# Shaping a minibinder against ribonuclease VapC

This site on ribonuclease VapC from Leifsonia poses a problem of mixed chemistry. Acidic and basic side chains lie beside hydrophobic ones across helices, strands and loops, so a binder has to cover nonpolar surface without stranding charges. The starting design is a 94-residue minibinder. All structures and binding outcomes here are computed, not measured.

Target sequence: MRAVVDTNVLITGLRAVPPEITEIAVSSISYAELEQGLVNPDVAPTVLAERRLHLLEIRRTFGRGLPFDDTAADYFGRVVEAVHAAGRSPRGRIADLMIAATARAHDAVVITHNTADFAGLERIVRVLPA

Starting binder: MSEELKELLKKETVEYAKKVIRQYPEFSEEQFMRAIRNFALFFIIRELMERAGLKDIVGRFIGPYDYEEVMKILKELREDLLNIRKEIKEELAQ

In silico complex, binder last:
Amino acid sequence: MRAVVDTNVLITGLRAVPPEITEIAVSSISYAELEQGLVNPDVAPTVLAERRLHLLEIRRTFGRGLPFDDTAADYFGRVVEAVHAAGRSPRGRIADLMIAATARAHDAVVITHNTADFAGLERIVRVLPA
Amino acid sequence: MSEELKELLKKETVEYAKKVIRQYPEFSEEQFMRAIRNFALFFIIRELMERAGLKDIVGRFIGPYDYEEVMKILKELREDLLNIRKEIKEELAQ
């Protein structure tokens, strides 16, 4: 089974995954969020240095992220539709929804620490707890 | 994990710890140990991928790595790692 990890799983550190997962990838959206965390002016310099070391190890391990391409963009429309149908707003969650669309474009599940963040998307993408 | 891989992990983790503390002597003990933990976990993943001939395949996870065994090894190394931190910080303060 193929999986895409959400950004929070990368931030908190990789842990054991379900044994049915045989492939893990990182989205370019997650890399963008991690890079954003390196330039936050409100974060102490030692924390930024630690984040930089962590991102280096992630990039050495996973290489290039899965791109948010046109196939993912088409699925993103369906993802946003499902969020609206559930009476929720996609604002403040765009990165997670783009990651879900990217996972669907690659026939992958999403691994997350909080499956509730992806509630309402069950018809589009499988979500498994980390 | 094989005994050979365990010894490689120990060796590479100690060498990484020396580099980290020389480059970032201002890291707290917690920041130091987190950086080393992250290295050790990702090192094992990369090593298993390389041994399986899958180094060039992006996004591939090669079977379950033994997270608990890596964490056990880090627990065993903790005192040595903190002594390395202390010694190098003292050296740099001269």

Each trial makes changes to the reference, meaning the best binder so far.

## Facing the target's helical surface

### Trial 1

Problem: Binder loop residue Glu26 touches target Thr46. Binder Arg46, on helix 2, forms a salt bridge with target Glu57, hydrogen-bonds to Thr61 and lies against the like-charged Arg60. Can Glu26Met+Arg46Tyr be regarded as beneficial for predicted engagement?

Solution: No, it is highly detrimental. The model finds no reliable placement for the binder, so contacts cannot apportion the loss between the changes.

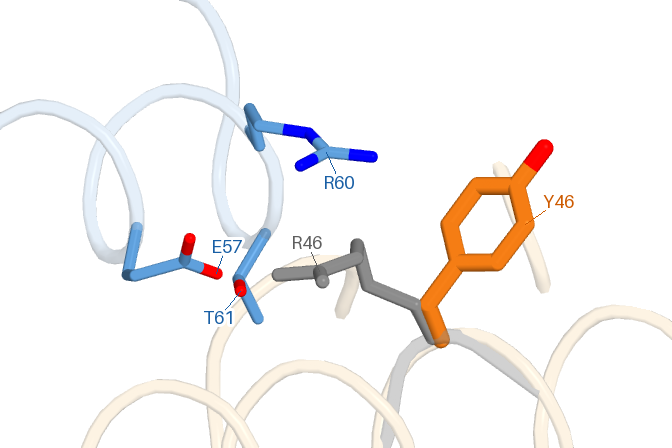
Arg46Tyr near target Glu57, Arg60 and Thr61, with the variant laid onto the reference pose (old side chain gray, new orange, target residues blue). Throughout, dashed lines are the polar contacts of just the one model drawn; some don't hold up in repeat predictions, and the text doesn't count them.

### Trial 2

Problem: Binder Arg46 pairs with target Glu57 but sits near the positive Arg60. Does the charge reversal Arg46Glu bring stronger predicted binding than the reference?

Solution: No, predicted binding weakens greatly. Glu46 forms a salt bridge with target Arg60, but loses Glu57 and Thr61, and the pose shifts. The new pairing apparently cannot replace the old interactions.

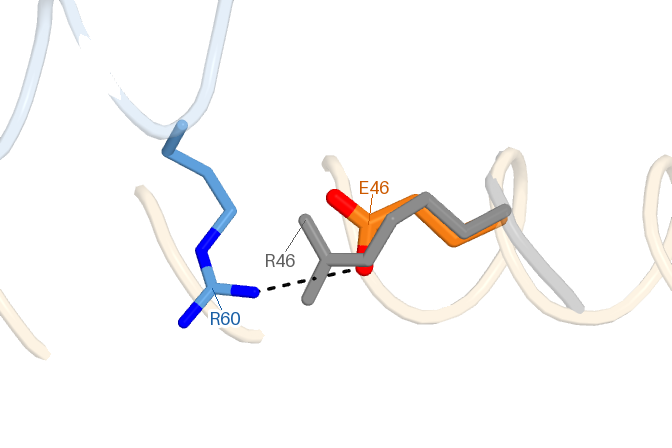
Arg46Glu beside target Arg60, with the old binder laid onto the new pose.

### Trial 3

Problem: Arg46Tyr alone puts an aromatic ring where the binder meets target Glu57, Arg60 and Thr61. Does it weaken or strengthen modelled binding?

Solution: It weakens it sharply, leaving no dependable pose. This change suffices for a large loss without Glu26Met, plausibly because neutral tyrosine cannot form the salt bridge.

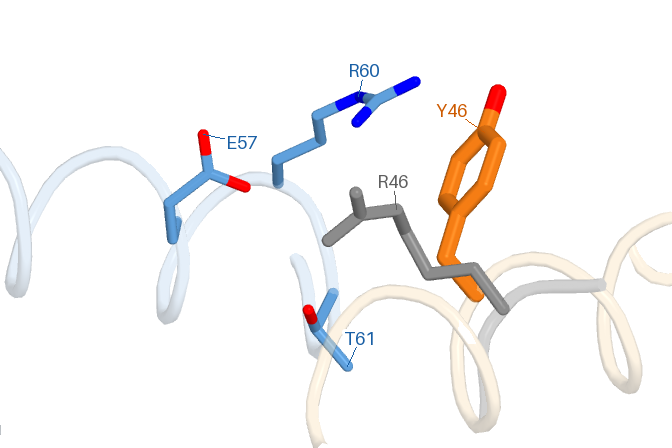
Arg46Tyr with target Glu57, Arg60 and Thr61.

### Trial 4

Problem: Binder loop residue Phe27 rests on target Thr46, Ala49, Glu50 and Leu53, while Ile45 on binder helix 2 touches target Thr61. Does Phe27Ser+Ile45Trp make the predicted association less stable?

Solution: Yes, far less stable, and no trustworthy pose emerges. Serine may give up needed hydrophobic surface, or tryptophan may crowd the interface; the trial does not separate these possibilities.

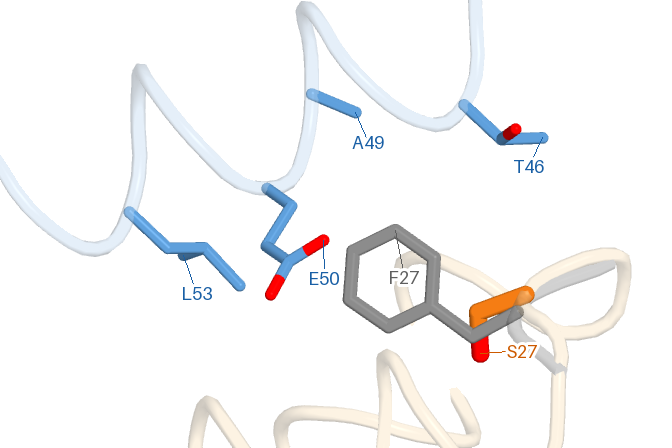
Phe27Ser near target Thr46, Ala49, Glu50 and Leu53, with the variant laid onto the reference pose.

### Trial 5

Problem: Tyr16 on binder helix 1 only grazes target Leu53 and Glu57. In the model, does Tyr16Glu tighten or loosen the complex?

Solution: Neither; it fares about the same, and the reference stays. Glu16 lies near the like-charged target Glu57, and binder Phe27 loses target Thr46 and Leu53. Position 16 may be peripheral enough to tolerate an acid.

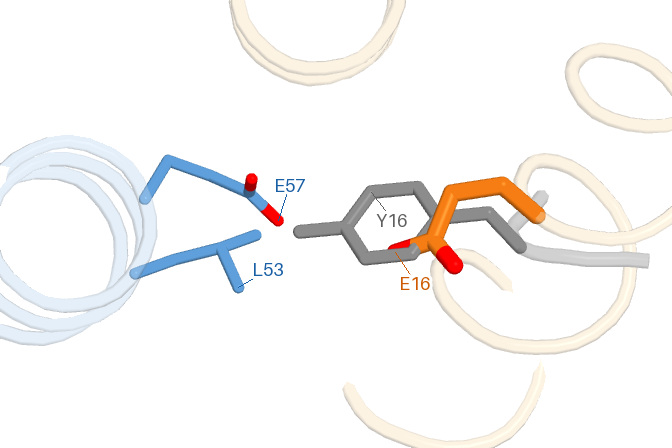
Tyr16Glu with target Leu53 and Glu57.

### Trial 6

Problem: Binder Arg46 reaches target Glu57, Arg60 and Thr61. Can Arg46Asn, with its shorter, neutral side chain, be regarded as beneficial for predicted engagement?

Solution: No, it is strongly detrimental. Asn46 still touches and hydrogen-bonds to target Thr61, but the salt bridge is gone. Arginine's reach and positive charge seem to supply what that hydrogen bond alone cannot.

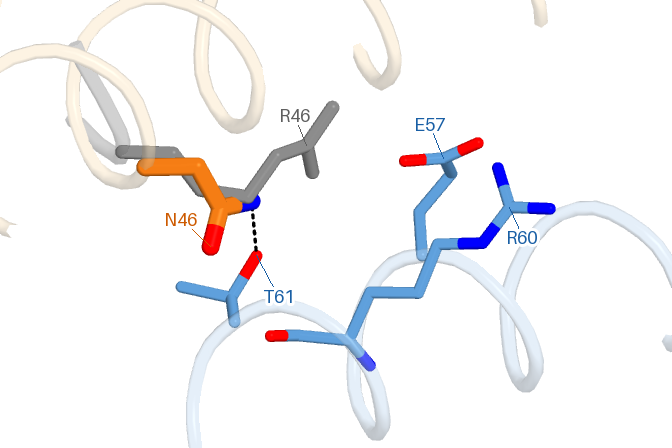
Arg46Asn with target Glu57, Arg60 and Thr61.

### Trial 7

Problem: Asn38 on binder helix 2 lies against target His54. Does Asn38Leu bring stronger predicted binding than the reference?

Solution: No, predicted binding weakens. Leu38 still touches His54, while elsewhere binder Tyr65 loses its hydrogen bond to the backbone of target Arg15. Leucine is similar in size to asparagine, so this spot may prefer a polar group.

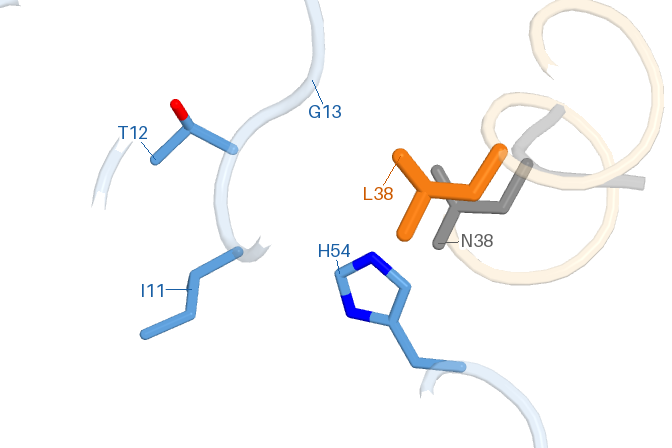
Asn38Leu with target Ile11, Thr12, Gly13 and His54.

## Helix 2 and the loop beyond it

### Trial 8

Problem: In the binder loop after helix 2, Val58 brushes target Arg64, and Phe61 rests on target Glu23 and Ile24. Does Val58Tyr+Phe61Gly weaken or strengthen modelled binding?

Solution: It strengthens it, and both changes enter the reference. Tyr58 lies along target Arg64, Gly65, Leu66 and Pro67, while Gly61 only skims target Thr22 and Glu23. Helix 2 also gains contacts, including binder Phe42 with target Phe62. The tyrosine ring may add useful surface while glycine lets the loop settle, but neither can be credited alone.

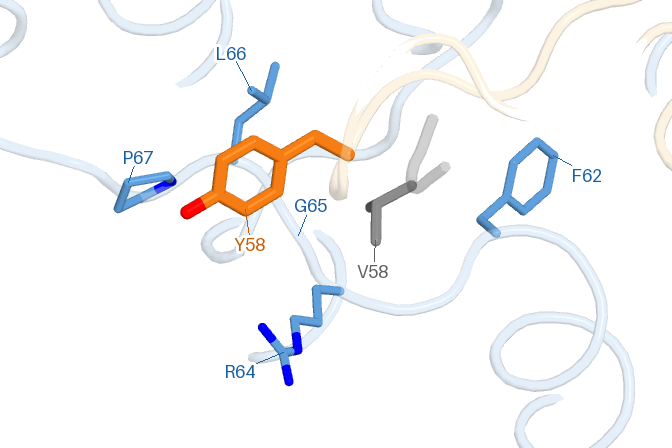
Val58Tyr with target Phe62, Arg64, Gly65, Leu66 and Pro67.

### Trial 9

Problem: Binder Asn38 touches target His54, and binder Arg46 pairs with target Glu57. Does Asn38Trp+Arg46His make the predicted association less stable?

Solution: Yes, much less stable. Trp38 spreads over target Ile11, Thr12, Gly13 and His54, while binder Arg37 loses its hydrogen bond to the Thr12 backbone. His46 hydrogen-bonds to target Arg60 but makes no salt bridge. That loss fits the earlier results at position 46, although tryptophan may also contribute.

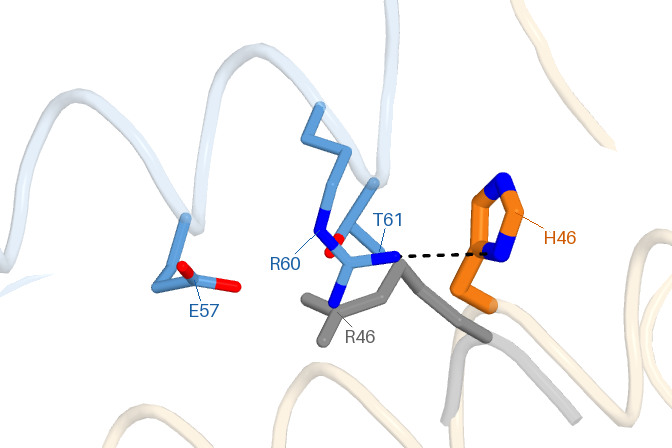
Arg46His with target Glu57, Arg60 and Thr61.

### Trial 10

Problem: Phe42 on binder helix 2 sits against target Glu57, Ile58, Thr61 and Phe62. In the model, does Phe42Leu tighten or loosen the complex?

Solution: It tightens the complex and is carried forward. Leu42 keeps these partners except Phe62, which binder Ile45 now touches. Binder Asn38 gains a hydrogen bond to target His54, and binder Phe39 reaches target Glu57. A smaller hydrophobic side chain probably lets its neighbors seat better.

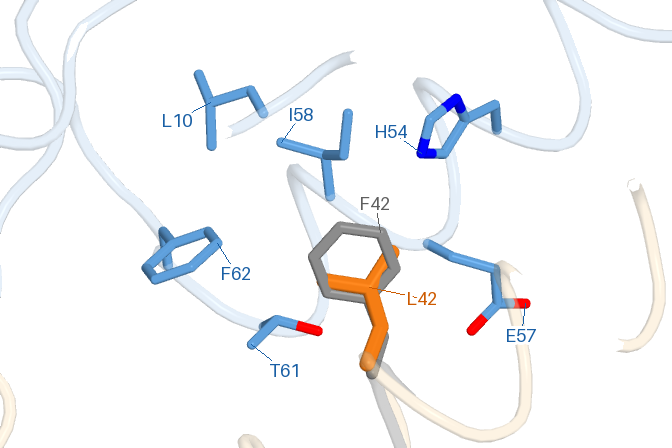
Phe42Leu with target Leu10, His54, Glu57, Ile58, Thr61 and Phe62.

## The target's strands and neighboring surfaces

### Trial 11

Problem: Val20 on binder helix 1 now hardly touches target Leu53, and binder loop residue Asp56 forms a salt bridge with target Arg2. Can Val20Ile+Asp56Ala be regarded as beneficial for predicted engagement?

Solution: No, it is very detrimental. Ile20 remains marginal, Ala56 has no consistent partner, and binder Tyr58 trades target Arg64 for Arg2. The lost salt bridge is a plausible cause, though the changes are not tested separately.

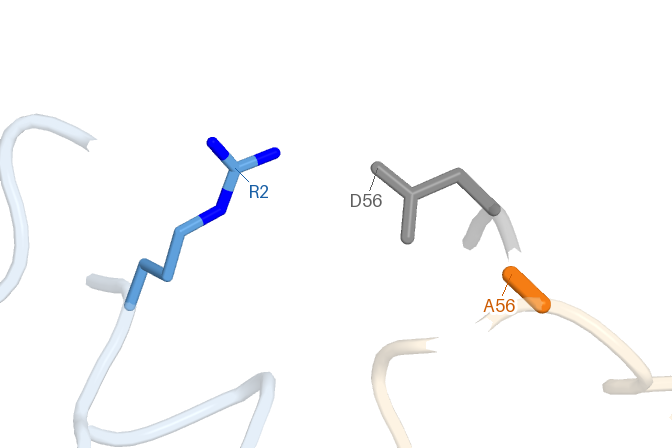
Asp56Ala with target Arg2.

### Trial 12

Problem: The binder's own Arg60, in the loop, shares a backbone-to-backbone hydrogen bond with target Ile24. Does Arg60His bring stronger predicted binding than the reference?

Solution: No, predicted binding weakens. The pose shifts, the hydrogen bond disappears, and His60 merely brushes target Thr22 and Ile24. The side chain may help set a loop shape that allows the backbones to pair.

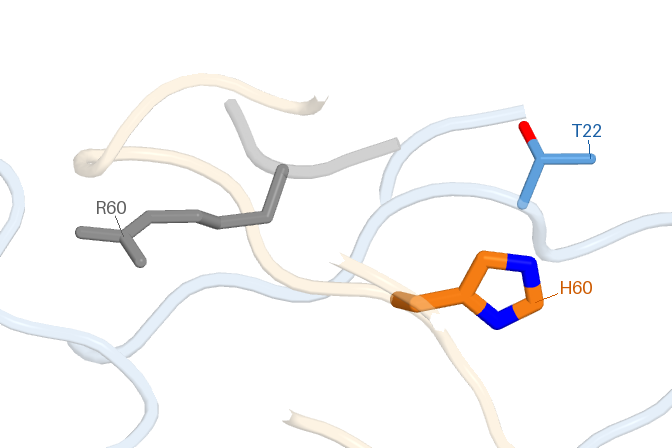
Arg60His near target Thr22, with the old binder laid onto the new pose.

### Trial 13

Problem: Binder Leu42 contacts target Glu57, Ile58 and Thr61, and binder Asp56 pairs with target Arg2. Does Leu42Phe+Asp56Asn weaken or strengthen modelled binding?

Solution: It weakens it. In a shifted pose, Phe42 adds target Leu14 and Phe62, but Asn56 finds no lasting partner and binder Asn38 loses its hydrogen bond to target His54. Both the restored bulk and the missing charge may matter. A side chain that touches more does not necessarily fit better.

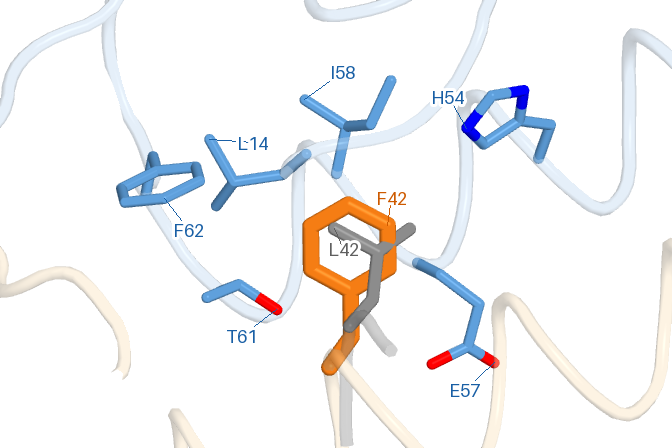
Leu42Phe with target Leu14, His54, Glu57, Ile58, Thr61 and Phe62.

### Trial 14

Problem: Binder loop residue Ile57 makes only glancing contact with target Arg64. Does Ile57Phe make the predicted association less stable?

Solution: Yes, it becomes less stable. Phe57 reaches target Leu66, but binder Tyr58 loses target Gly65, and binder Ile62 exchanges target Val17 for Thr22. The ring appears to gain its contact by disturbing the rest of the loop.

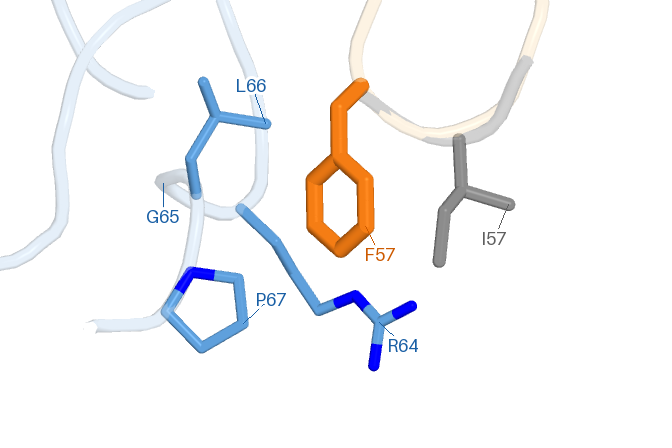
Ile57Phe with target Arg64, Gly65, Leu66 and Pro67.

### Trial 15

Problem: Binder Arg60 pairs through its backbone with target Ile24. In the model, does Arg60Leu tighten or loosen the complex?

Solution: It loosens the complex. Leu60 loses that hydrogen bond and only grazes target Thr22, and binder Asp56 loses its salt bridge to target Arg2. As with histidine, an altered loop shape is a reasonable inference.

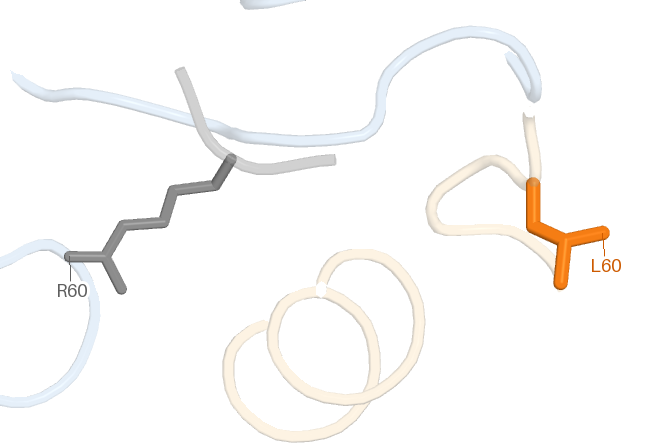
Arg60Leu, with the old binder laid onto the new pose.

### Trial 16

Problem: Gln31 on binder helix 2 hydrogen-bonds to target Thr46 and touches Glu50. Binder loop residue Gly59 skims target Arg2, Glu23, Ile24 and Ala25. Can Gln31Met+Gly59Gln be regarded as beneficial for predicted engagement?

Solution: No, it is severely detrimental. Met31 touches target Thr46, Val47 and Glu50 without the hydrogen bond. Gln59 pairs backbones with target Ile24 and contacts Thr61 and Phe62, while the pose shifts and binder Ile45 loses target Leu14 and Phe62. Lost polarity, added bulk in the loop, or both could be responsible.

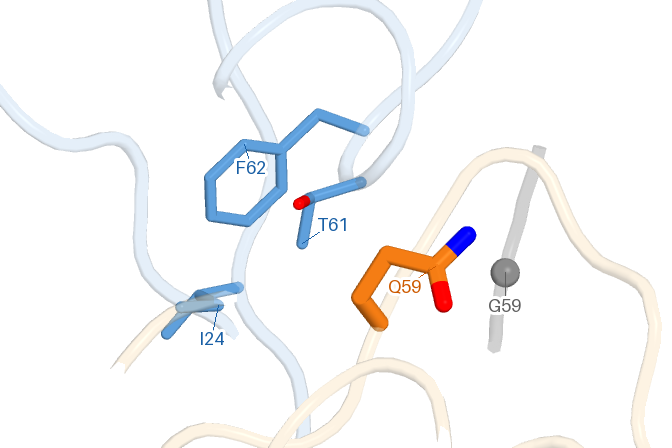
Gly59Gln near target Ile24, Thr61 and Phe62, with the old binder laid onto the new pose.

## The whole interface

The best design carries Phe42Leu+Val58Tyr+Phe61Gly. It is predicted to bind far better than the starting design, with a confidently modelled interface.

Final binder: MSEELKELLKKETVEYAKKVIRQYPEFSEEQFMRAIRNFALLFIIRELMERAGLKDIYGRGIGPYDYEEVMKILKELREDLLNIRKEIKEELAQ

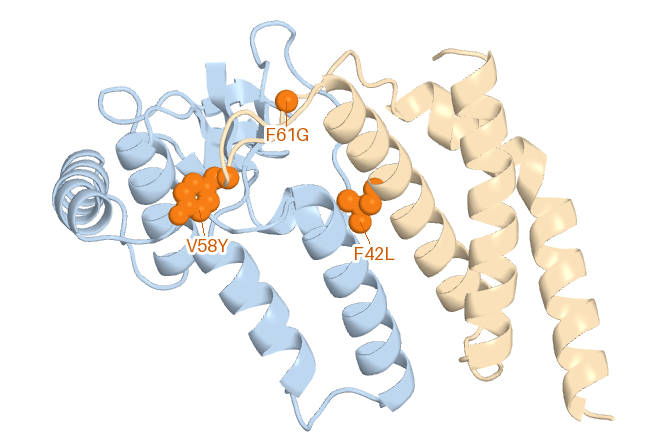
The final complex, with the target pale blue, the binder pale orange and the side chains that differ from the start as orange spheres.

On binder helix 2, the predictions favor a long, positive arginine at 46 to engage target Glu57 and Thr61. They prefer leucine to phenylalanine at 42, and polar asparagine at 38, facing target His54. In the following loop they favor aromatic Tyr58, along target Arg64 to Pro67, together with Gly61, while retaining binder Ile57 and Arg60.

Binder Phe27 and Ile45 supply hydrophobic contact, Gln31 a hydrogen bond and Asp56 a salt bridge. Keeping these and the small Gly59 is consistent with the predictions, although each is changed only alongside another residue.

The predictions argue against replacing binder Arg46 or Arg60, and against adding aromatic bulk at binder positions 42 or 57, where a new contact comes at the expense of those made by neighbors.